The target is a NifU family protein from the Terrabacteria group.

Target sequence: MIDQTGLAAMRTTLAADGYALDVAEEGGRVAVRISVADPAACADCLAPEPIMRGILHQSLGVPEQVIDLTYPGDDDDR

Starting nanobody, numbered sequentially along the chain: QLQLVESGGGLVQPGGSLRLSCEASGFIPVVFLMGWYRQAPGKQRELVAYIFRNGFVYYADSVKGRFTISRDNAKNTVYLQMNSLRPEDTAIYYCAKEFRSGRKYEREYWGKGTPVTVSS

In silico complex, binder last:
Amino acid sequence: MIDQTGLAAMRTTLAADGYALDVAEEGGRVAVRISVADPAACADCLAPEPIMRGILHQSLGVPEQVIDLTYPGDDDDR
Amino acid sequence: QLQLVESGGGLVQPGGSLRLSCEASGFIPVVFLMGWYRQAPGKQRELVAYIFRNGFVYYADSVKGRFTISRDNAKNTVYLQMNSLRPEDTAIYYCAKEFRSGRKYEREYWGKGTPVTVSS
């Protein structure tokens, strides 16, 4: 069960630095995708994965172990 | 080069308060994407609080409601106000700046730590 207030807070926080946050529940897991929303996005303004995973756990109210976190560019090598 | 210097640690009684400071200097200091960590002897270092560029803050569950992270951009300083201290808060407290540079590189900068002891 995703905390909608926490999701909105995180979405707003990342948007301030030019990033979009997309969250979807997938078979008992929570897919979290961070993508570039603004070409002028702050390149040095993303928290590292371990920190972001911990923050998403608290903000979304889901266990860290079920979070599938994707950063911009992680999937571009198709 | 970014340098981080912590201060404000010490010995305090349970229920007491301390304010830690972390002054950033060197390369253009930016006091966001910074956090406070702590490490008790024999334990893993844990994130205590973290502050984003827009001022959003994260707190570990164990300190929520008792600790407050804040910043003063004019002084290039991040603070941790610790209230209602408990013996379990005894640790070395570290200031760190951590961020993902570009899309794939992680950067981290750490201070040397400031010890906090909460004891009768």

Nothing here has been measured: all structures and effects on binding are computed predictions.

Step 1. Can you tell me whether Y58F/E98N in the starting nanobody improves or worsens binding to the target?

Result: It improves predicted binding. Binder F58 in CDR2 lies against target I55 and Q58 as the tyrosine did, so the hydroxyl seems dispensable. In CDR3, N98 keeps the glutamate's contacts with target P48 and I51, and elsewhere binder R53 reaches target C45. Removing a charge beside nonpolar residues may help, though neither substitution is tested alone. This variant becomes the reference, the best design so far, on which further substitutions are made.

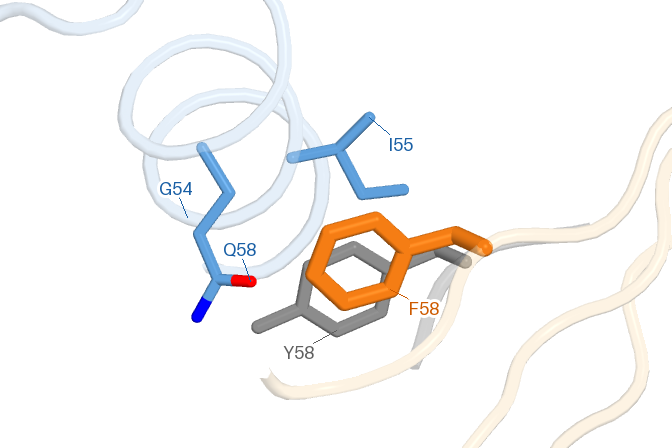
Binder Y58F beside target G54, I55 and Q58, with the old side chain gray, the new one orange and target residues blue. Throughout, dashed lines are the polar contacts of just the one model drawn; the description keeps to bonds found in a majority of the models.

Step 2. Is the Y50K/R53V/F56L/R100A variant a weaker or stronger partner for the target than the reference?

Result: Far weaker, the prediction suggests. In the reference, binder Y50 covers target A47, I51 and I55, and binder F56 covers target A9, M10 and T13. Binder R53 and R100 form salt bridges with target D17 and D74, respectively. The variant cannot be placed reliably, so we can only infer that giving up aromatic surface and complementary charge together is too costly.

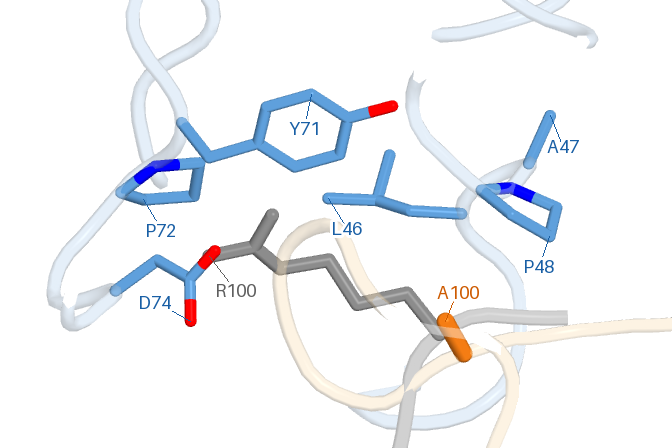
Binder R100A with target L46, Y71 and D74.

Step 3. Would the R53Q/R103L variant outcompete the reference for the target?

Result: No, it is predicted to lose. Binder Q53 in CDR2 still touches target D17, but lacks the arginine's salt bridge and its reach to target C45. In CDR3, binder R103 lies against target G73 and pairs with D76, whereas leucine settles on target Y19 and A43. The new nonpolar contacts may not repay the lost attraction to acidic residues.

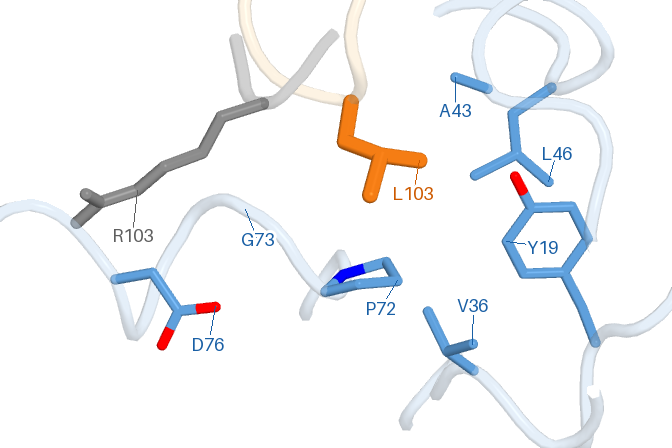
Binder R103L among target Y19, A43, G73 and D76.

Step 4. Does L33G/R53S improve or worsen binding?

Result: It worsens computed binding. Glycine removes the CDR1 side chain that rests on target C45. Binder S53 also leaves that cysteine, and offers target D17 a hydrogen bond in place of a salt bridge. Farther off, binder Y37 gains contact with target I51, while binder R103 loses its pairing with target D76. With the effects so spread out, neither substitution can take the blame alone.

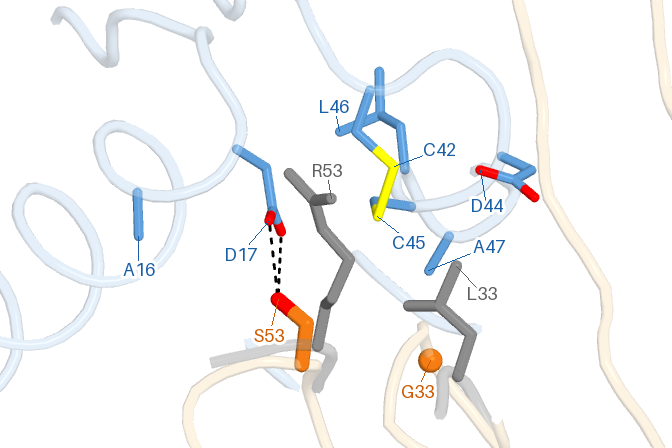
Binder R53S and L33G near target D17, C42 and C45.

Step 5. Does K104D/E106F make a weaker or stronger partner?

Result: Apparently neither, as modelled, so the reference stays. Binder K104 only grazes target D74, and the aspartate replacing it finds no lasting contact. Binder F106 keeps the glutamate's contact with target P48 but cannot make its hydrogen bond to the backbone of target E49. These CDR3 side chains may contribute little in this design, or their changes may cancel.

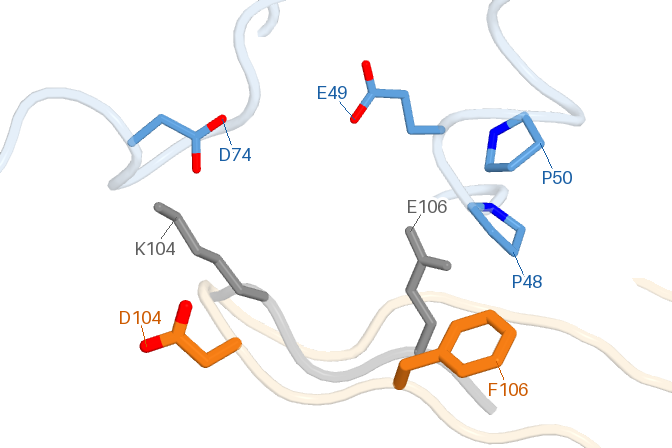
Binder E106F and K104D with target P48, E49 and D74.

Step 6. Would F52T/R53Y/F58N/R103K beat the reference to the target?

Result: No, it is expected to lose by a wide margin. In the reference, binder F52 spans target T13 and I55, and binder F58 meets target I55 and Q58. Small polar replacements would plausibly leave these helical surfaces poorly covered. Tyrosine also removes the charge facing target D17, while lysine preserves the one near target D76. No dependable pose emerges to confirm this reasoning.

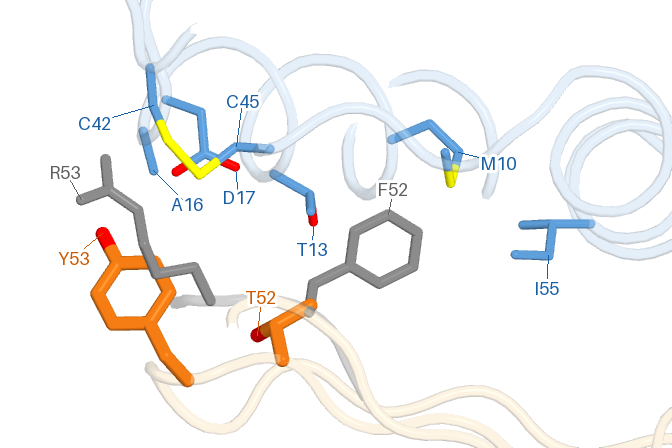
Binder R53Y and F52T, with the variant laid onto the earlier design's pose, near target T13, D17, C45 and I55.

Step 7. Can you tell whether N54I/S101Y helps or hurts binding?

Result: It hurts predicted binding. Binder I54 touches target T13 and A16 just as the asparagine does, but its neighbor R53 loses target C45. In CDR3, the serine's hydrogen bond to target D44 gives way to simple contact by tyrosine. Small polar residues may suit these spots better than bulkier ones, although the substitutions are not separated.

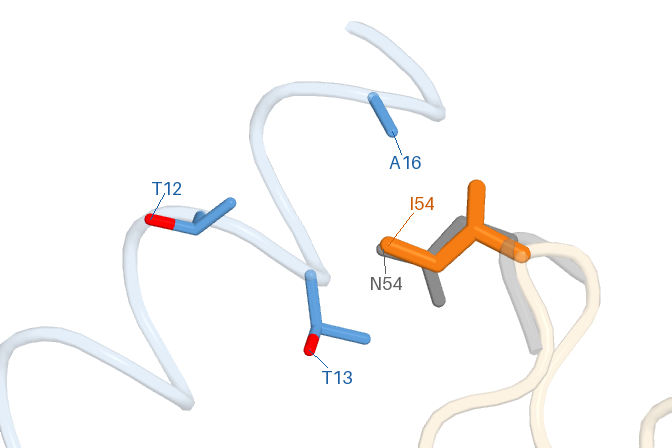
Binder N54I against target T12, T13 and A16.

Step 8. Is R53F/F56K a weaker or stronger partner than the reference?

Result: Much weaker, by prediction. The variant has no trustworthy pose, so only the old contacts can guide us. Phenylalanine cannot replace the salt bridge from binder R53 to target D17. Lysine brings a flexible, charged chain to where binder F56 lays a flat ring over target A9, M10 and T13. Each site probably receives chemistry better suited to the other.

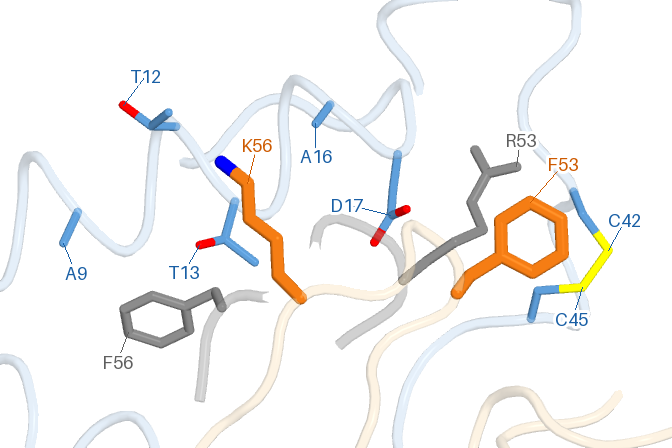
Binder R53F and F56K with target A9, T13, D17 and C45.

Step 9. Would the N54S/F58H/F99L/R100Y variant outcompete the reference?

Result: No, the computed comparison goes against it. Much survives locally: binder H58 adds a hydrogen bond to target Q58, binder L99 stays on target D44, and binder Y100 keeps the backbone hydrogen bond with target L46. However, binder S54 lets go of target A16, and the salt bridge to target D74 becomes a hydrogen bond from the tyrosine. Binder R103 also loses its bridge to target D76, so poorer charge pairing may contribute.

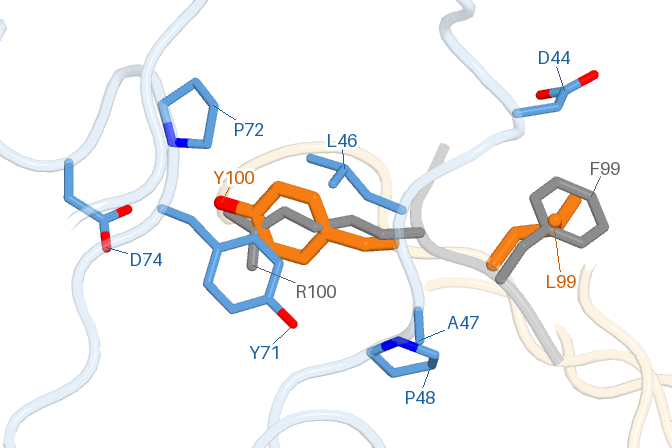
Binder R100Y and F99L beside target D44, L46, Y71 and D74.

Step 10. Is binding improved or worsened by N54I/F56I/F99M/E106D?

Result: Worsened, according to the prediction. Binder I54 retains the old contacts, but I56 reaches only target T13, leaving A9 and M10. Binder M99 merely brushes target D44, L46 and P48, and the shorter D106 loses the hydrogen bond to the target's E49 backbone. The bridge from binder R103 to target D76 goes too. Thinner contact across CDR2 and CDR3 is a likely cause.

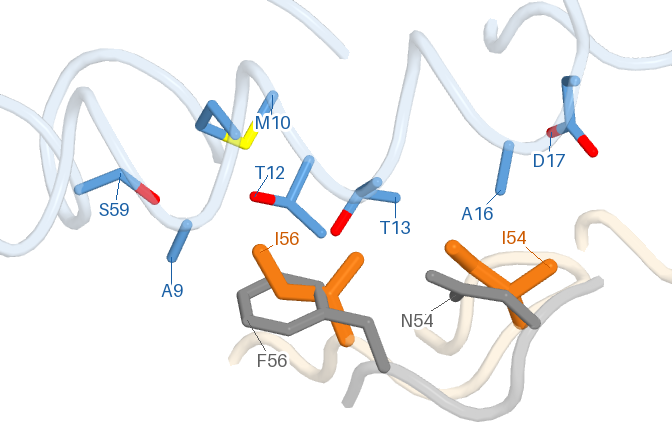
Binder F56I and N54I along target A9, M10, T13 and A16.

Step 11. Is the R53S/F99S/S101D/E106P variant a weaker or stronger partner?

Result: It is predicted to be far weaker. Its position on the target is uncertain. In the reference, binder F99 leans on target D44 and binder S101 hydrogen-bonds to it, so the variant removes a ring and could set one acid against another. It also gives up the arginine paired with target D17 and the glutamate bonded to the target's E49 backbone. We cannot tell which change matters most.

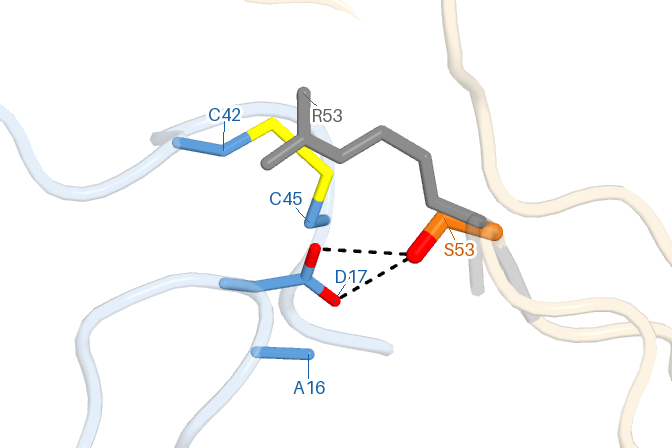
Binder R53S near target A16, D17, C42 and C45.

Step 12. Would Y50M/R103Y win the target from the reference?

Result: Plausibly not; they are predicted to be evenly matched, and the reference stands. Binder M50 only skims target I51 and I55, which the tyrosine covers. Binder Y103 trades the salt bridge with target D76 for contact with target Y19, V36 and P72, while CDR1 gains contacts with target C42, L46 and A47. Gains may offset losses, and that salt bridge appears not to be essential.

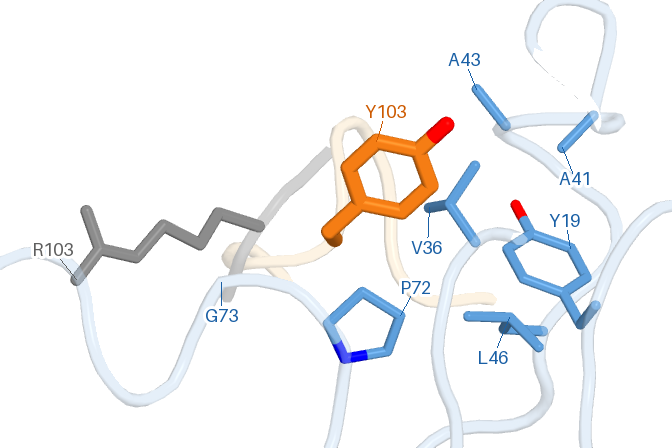
Binder R103Y among target Y19, V36 and P72.

Step 13. Can you tell me whether F56Y/E106P improves or worsens binding?

Result: It greatly improves predicted binding, and the variant becomes the reference. Binder Y56 keeps an aromatic ring on target A9, M10 and T13. Binder P106 makes no stable contact, yet its loop sits differently: binder R100 adds target A47 and P48, and binder G102 forms a backbone hydrogen bond with target A43. The bonds from binder S101 to target D44 and from binder R103 to target D76 disappear.

Proline may restrain CDR3 usefully while removing a negative charge near an acidic target. But it also appears in step 11, so it is no guarantee, and its share here cannot be separated from the tyrosine's.

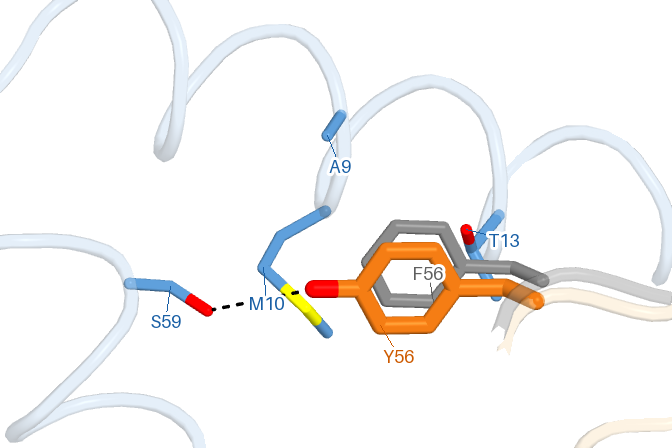
Binder F56Y beside target A9, M10, T13 and S59.

Step 14. Is N54H/F99H a weaker or stronger partner than this reference?

Result: Far weaker, as computed. Binder H54 leaves target T13, stays on A16 and hydrogen-bonds to D17. Binder H99 remains against target D44, while binder R103 loses target L46. A ring at position 54 may fit the target helix poorly, but these modest changes do not explain so large a drop.

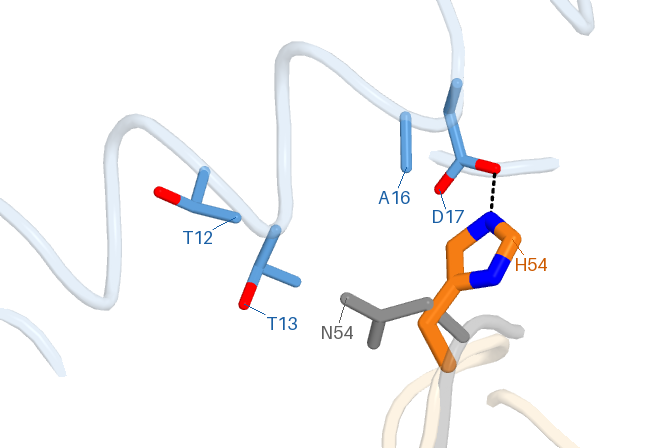
Binder N54H with target T13, A16 and D17.

Step 15. Would the R100D/R103I variant outcompete the reference?

Result: No, it is predicted to lose heavily. Binder R100 runs along target L46, A47, P48 and Y71 and pairs with D74; aspartate is shorter, reverses the charge and hardly reaches the surface. Binder R103 by now nestles among target Y19, V36, A43, L46 and P72, with hydrogen bonds to Y19 and the A41 and A43 backbone, whereas isoleucine finds no regular partner. Binder G102 loses its backbone bonds as well, suggesting that this stretch of CDR3 comes loose.

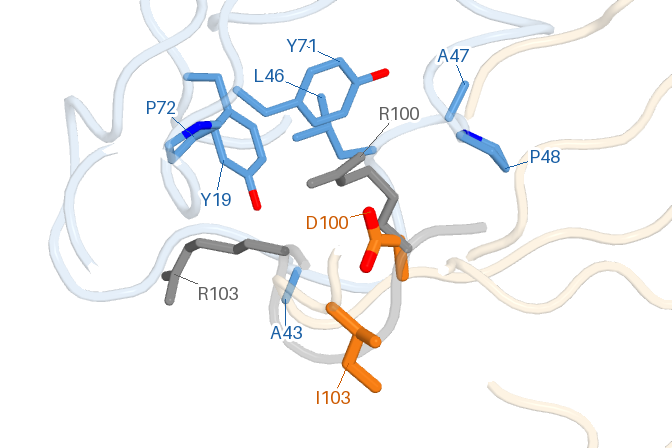
Binder R100D and R103I near target Y19, A43, L46 and Y71.

Step 16. Does I28L/F32A/L33G/E108L improve or worsen binding?

Result: It improves modelled binding, and these substitutions join the reference. Binder position 28 stays out of contact, and the small A32 and G33 only graze target C45. Binder L108 settles on target P48 and I51, where the glutamate had no consistent contact. In the framework, Y37 gains target I51 and K64 hydrogen-bonds to target Q58; binder N54 also bonds to target T13.

Leucine on a nonpolar patch is an appealing explanation, though it is not isolated. L33G also occurs in the losing variant of step 4, a reminder that a combination's outcome says little about any one member.

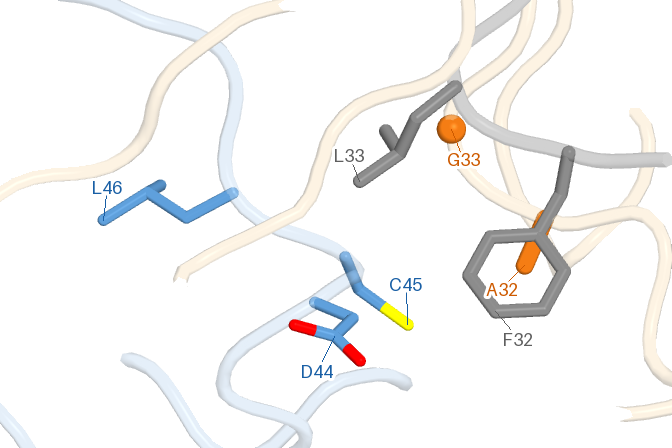
Binder L33G and F32A beside target D44, C45 and L46.

Step 17. Does N54D/Y56R make a weaker or stronger partner?

Result: A much weaker one is predicted. Binder D54 loses the hydrogen bond to target T13 and puts a negative charge close to target D17. Binder R56 forms a salt bridge with that same target aspartate, abandoning the tyrosine's place on target A9, M10 and T13. The pose shifts, and binder Y50 loses target A47 and I55. The new bridge apparently cannot make up for repulsion and lost aromatic contact.

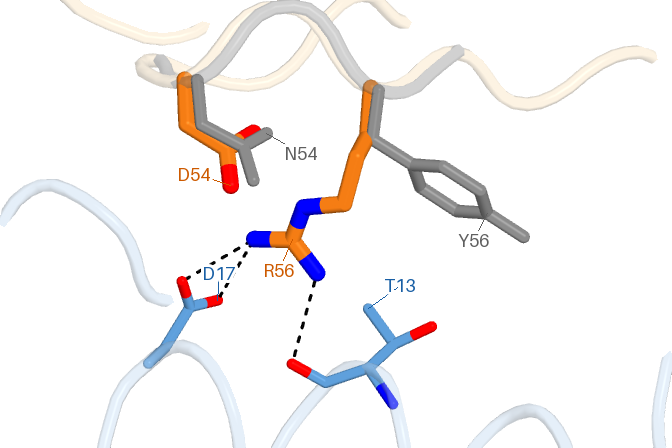
Binder Y56R and N54D near target T13 and D17, with the old binder laid onto the new pose.

Step 18. Would R53S/R100I outcompete the reference for the target?

Result: No, it is expected to fall far behind. Binder S53 hydrogen-bonds to target D17 but no longer spans to C45. Binder I100 keeps the arginine's current contacts, touching target A43 and bonding through its backbone to target D44. Elsewhere, hydrogen bonds to target T13 and Q58 are lost, and binder Y56 leaves target M10. Neither arginine forms a salt bridge in this reference, so their reach or overall positive charge may be what counts.

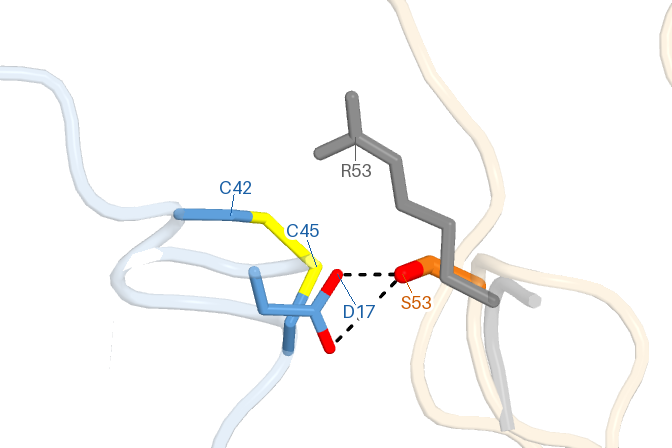
Binder R53S with target D17, C42 and C45.

The best design overall comes from step 16 and is predicted to bind far better than the start. It carries Y58F/E98N, F56Y/E106P and I28L/F32A/L33G/E108L, and its interface is modelled with confidence.

Final sequence: QLQLVESGGGLVQPGGSLRLSCEASGFLPVVAGMGWYRQAPGKQRELVAYIFRNGYVFYADSVKGRFTISRDNAKNTVYLQMNSLRPEDTAIYYCAKNFRSGRKYPRLYWGKGTPVTVSS

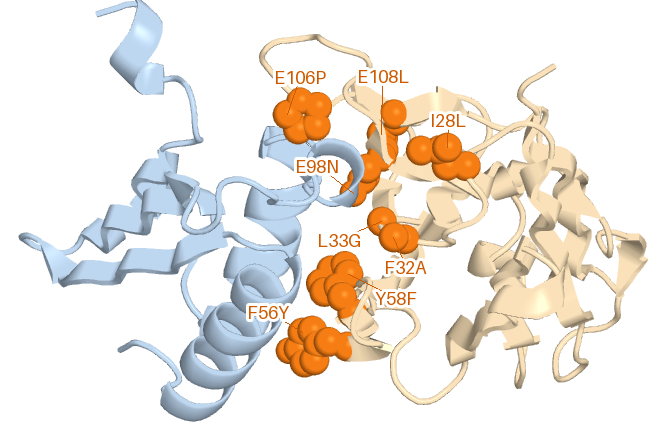
The whole final complex, with the target pale blue, the binder pale orange and side chains that differ from the start as orange spheres.

So what does this target want from a binder? On its helices, the predictions favor aromatic CDR2 residues: binder Y56 on target A9, M10 and T13, binder F52 between target T13 and I55, and binder Y50 and F58 around target I55. They also favor keeping binder R53 across target D17 and C45, and the neutral, polar N54 at target T13. Every variant changing either fares worse, though always alongside other substitutions.

Around target L46, A47, P48 and I51, the predictions favor uncharged residues where the binder began with glutamates. In the final complex, binder N98 bonds to the target's C45 backbone, binder P106 now rests on target L46, A47, P48 and Y71, and binder L108 covers target P48 and I51. Binder R100 is best retained, and binder K104 and Y105 meet target D77 and D74, respectively. Bulk at CDR1 positions 32 and 33 appears optional in this setting.

The predictions disfavor combinations that remove the ring at binder position 56, strip the arginines at 53 and 100, or put acidic side chains near the target's aspartates.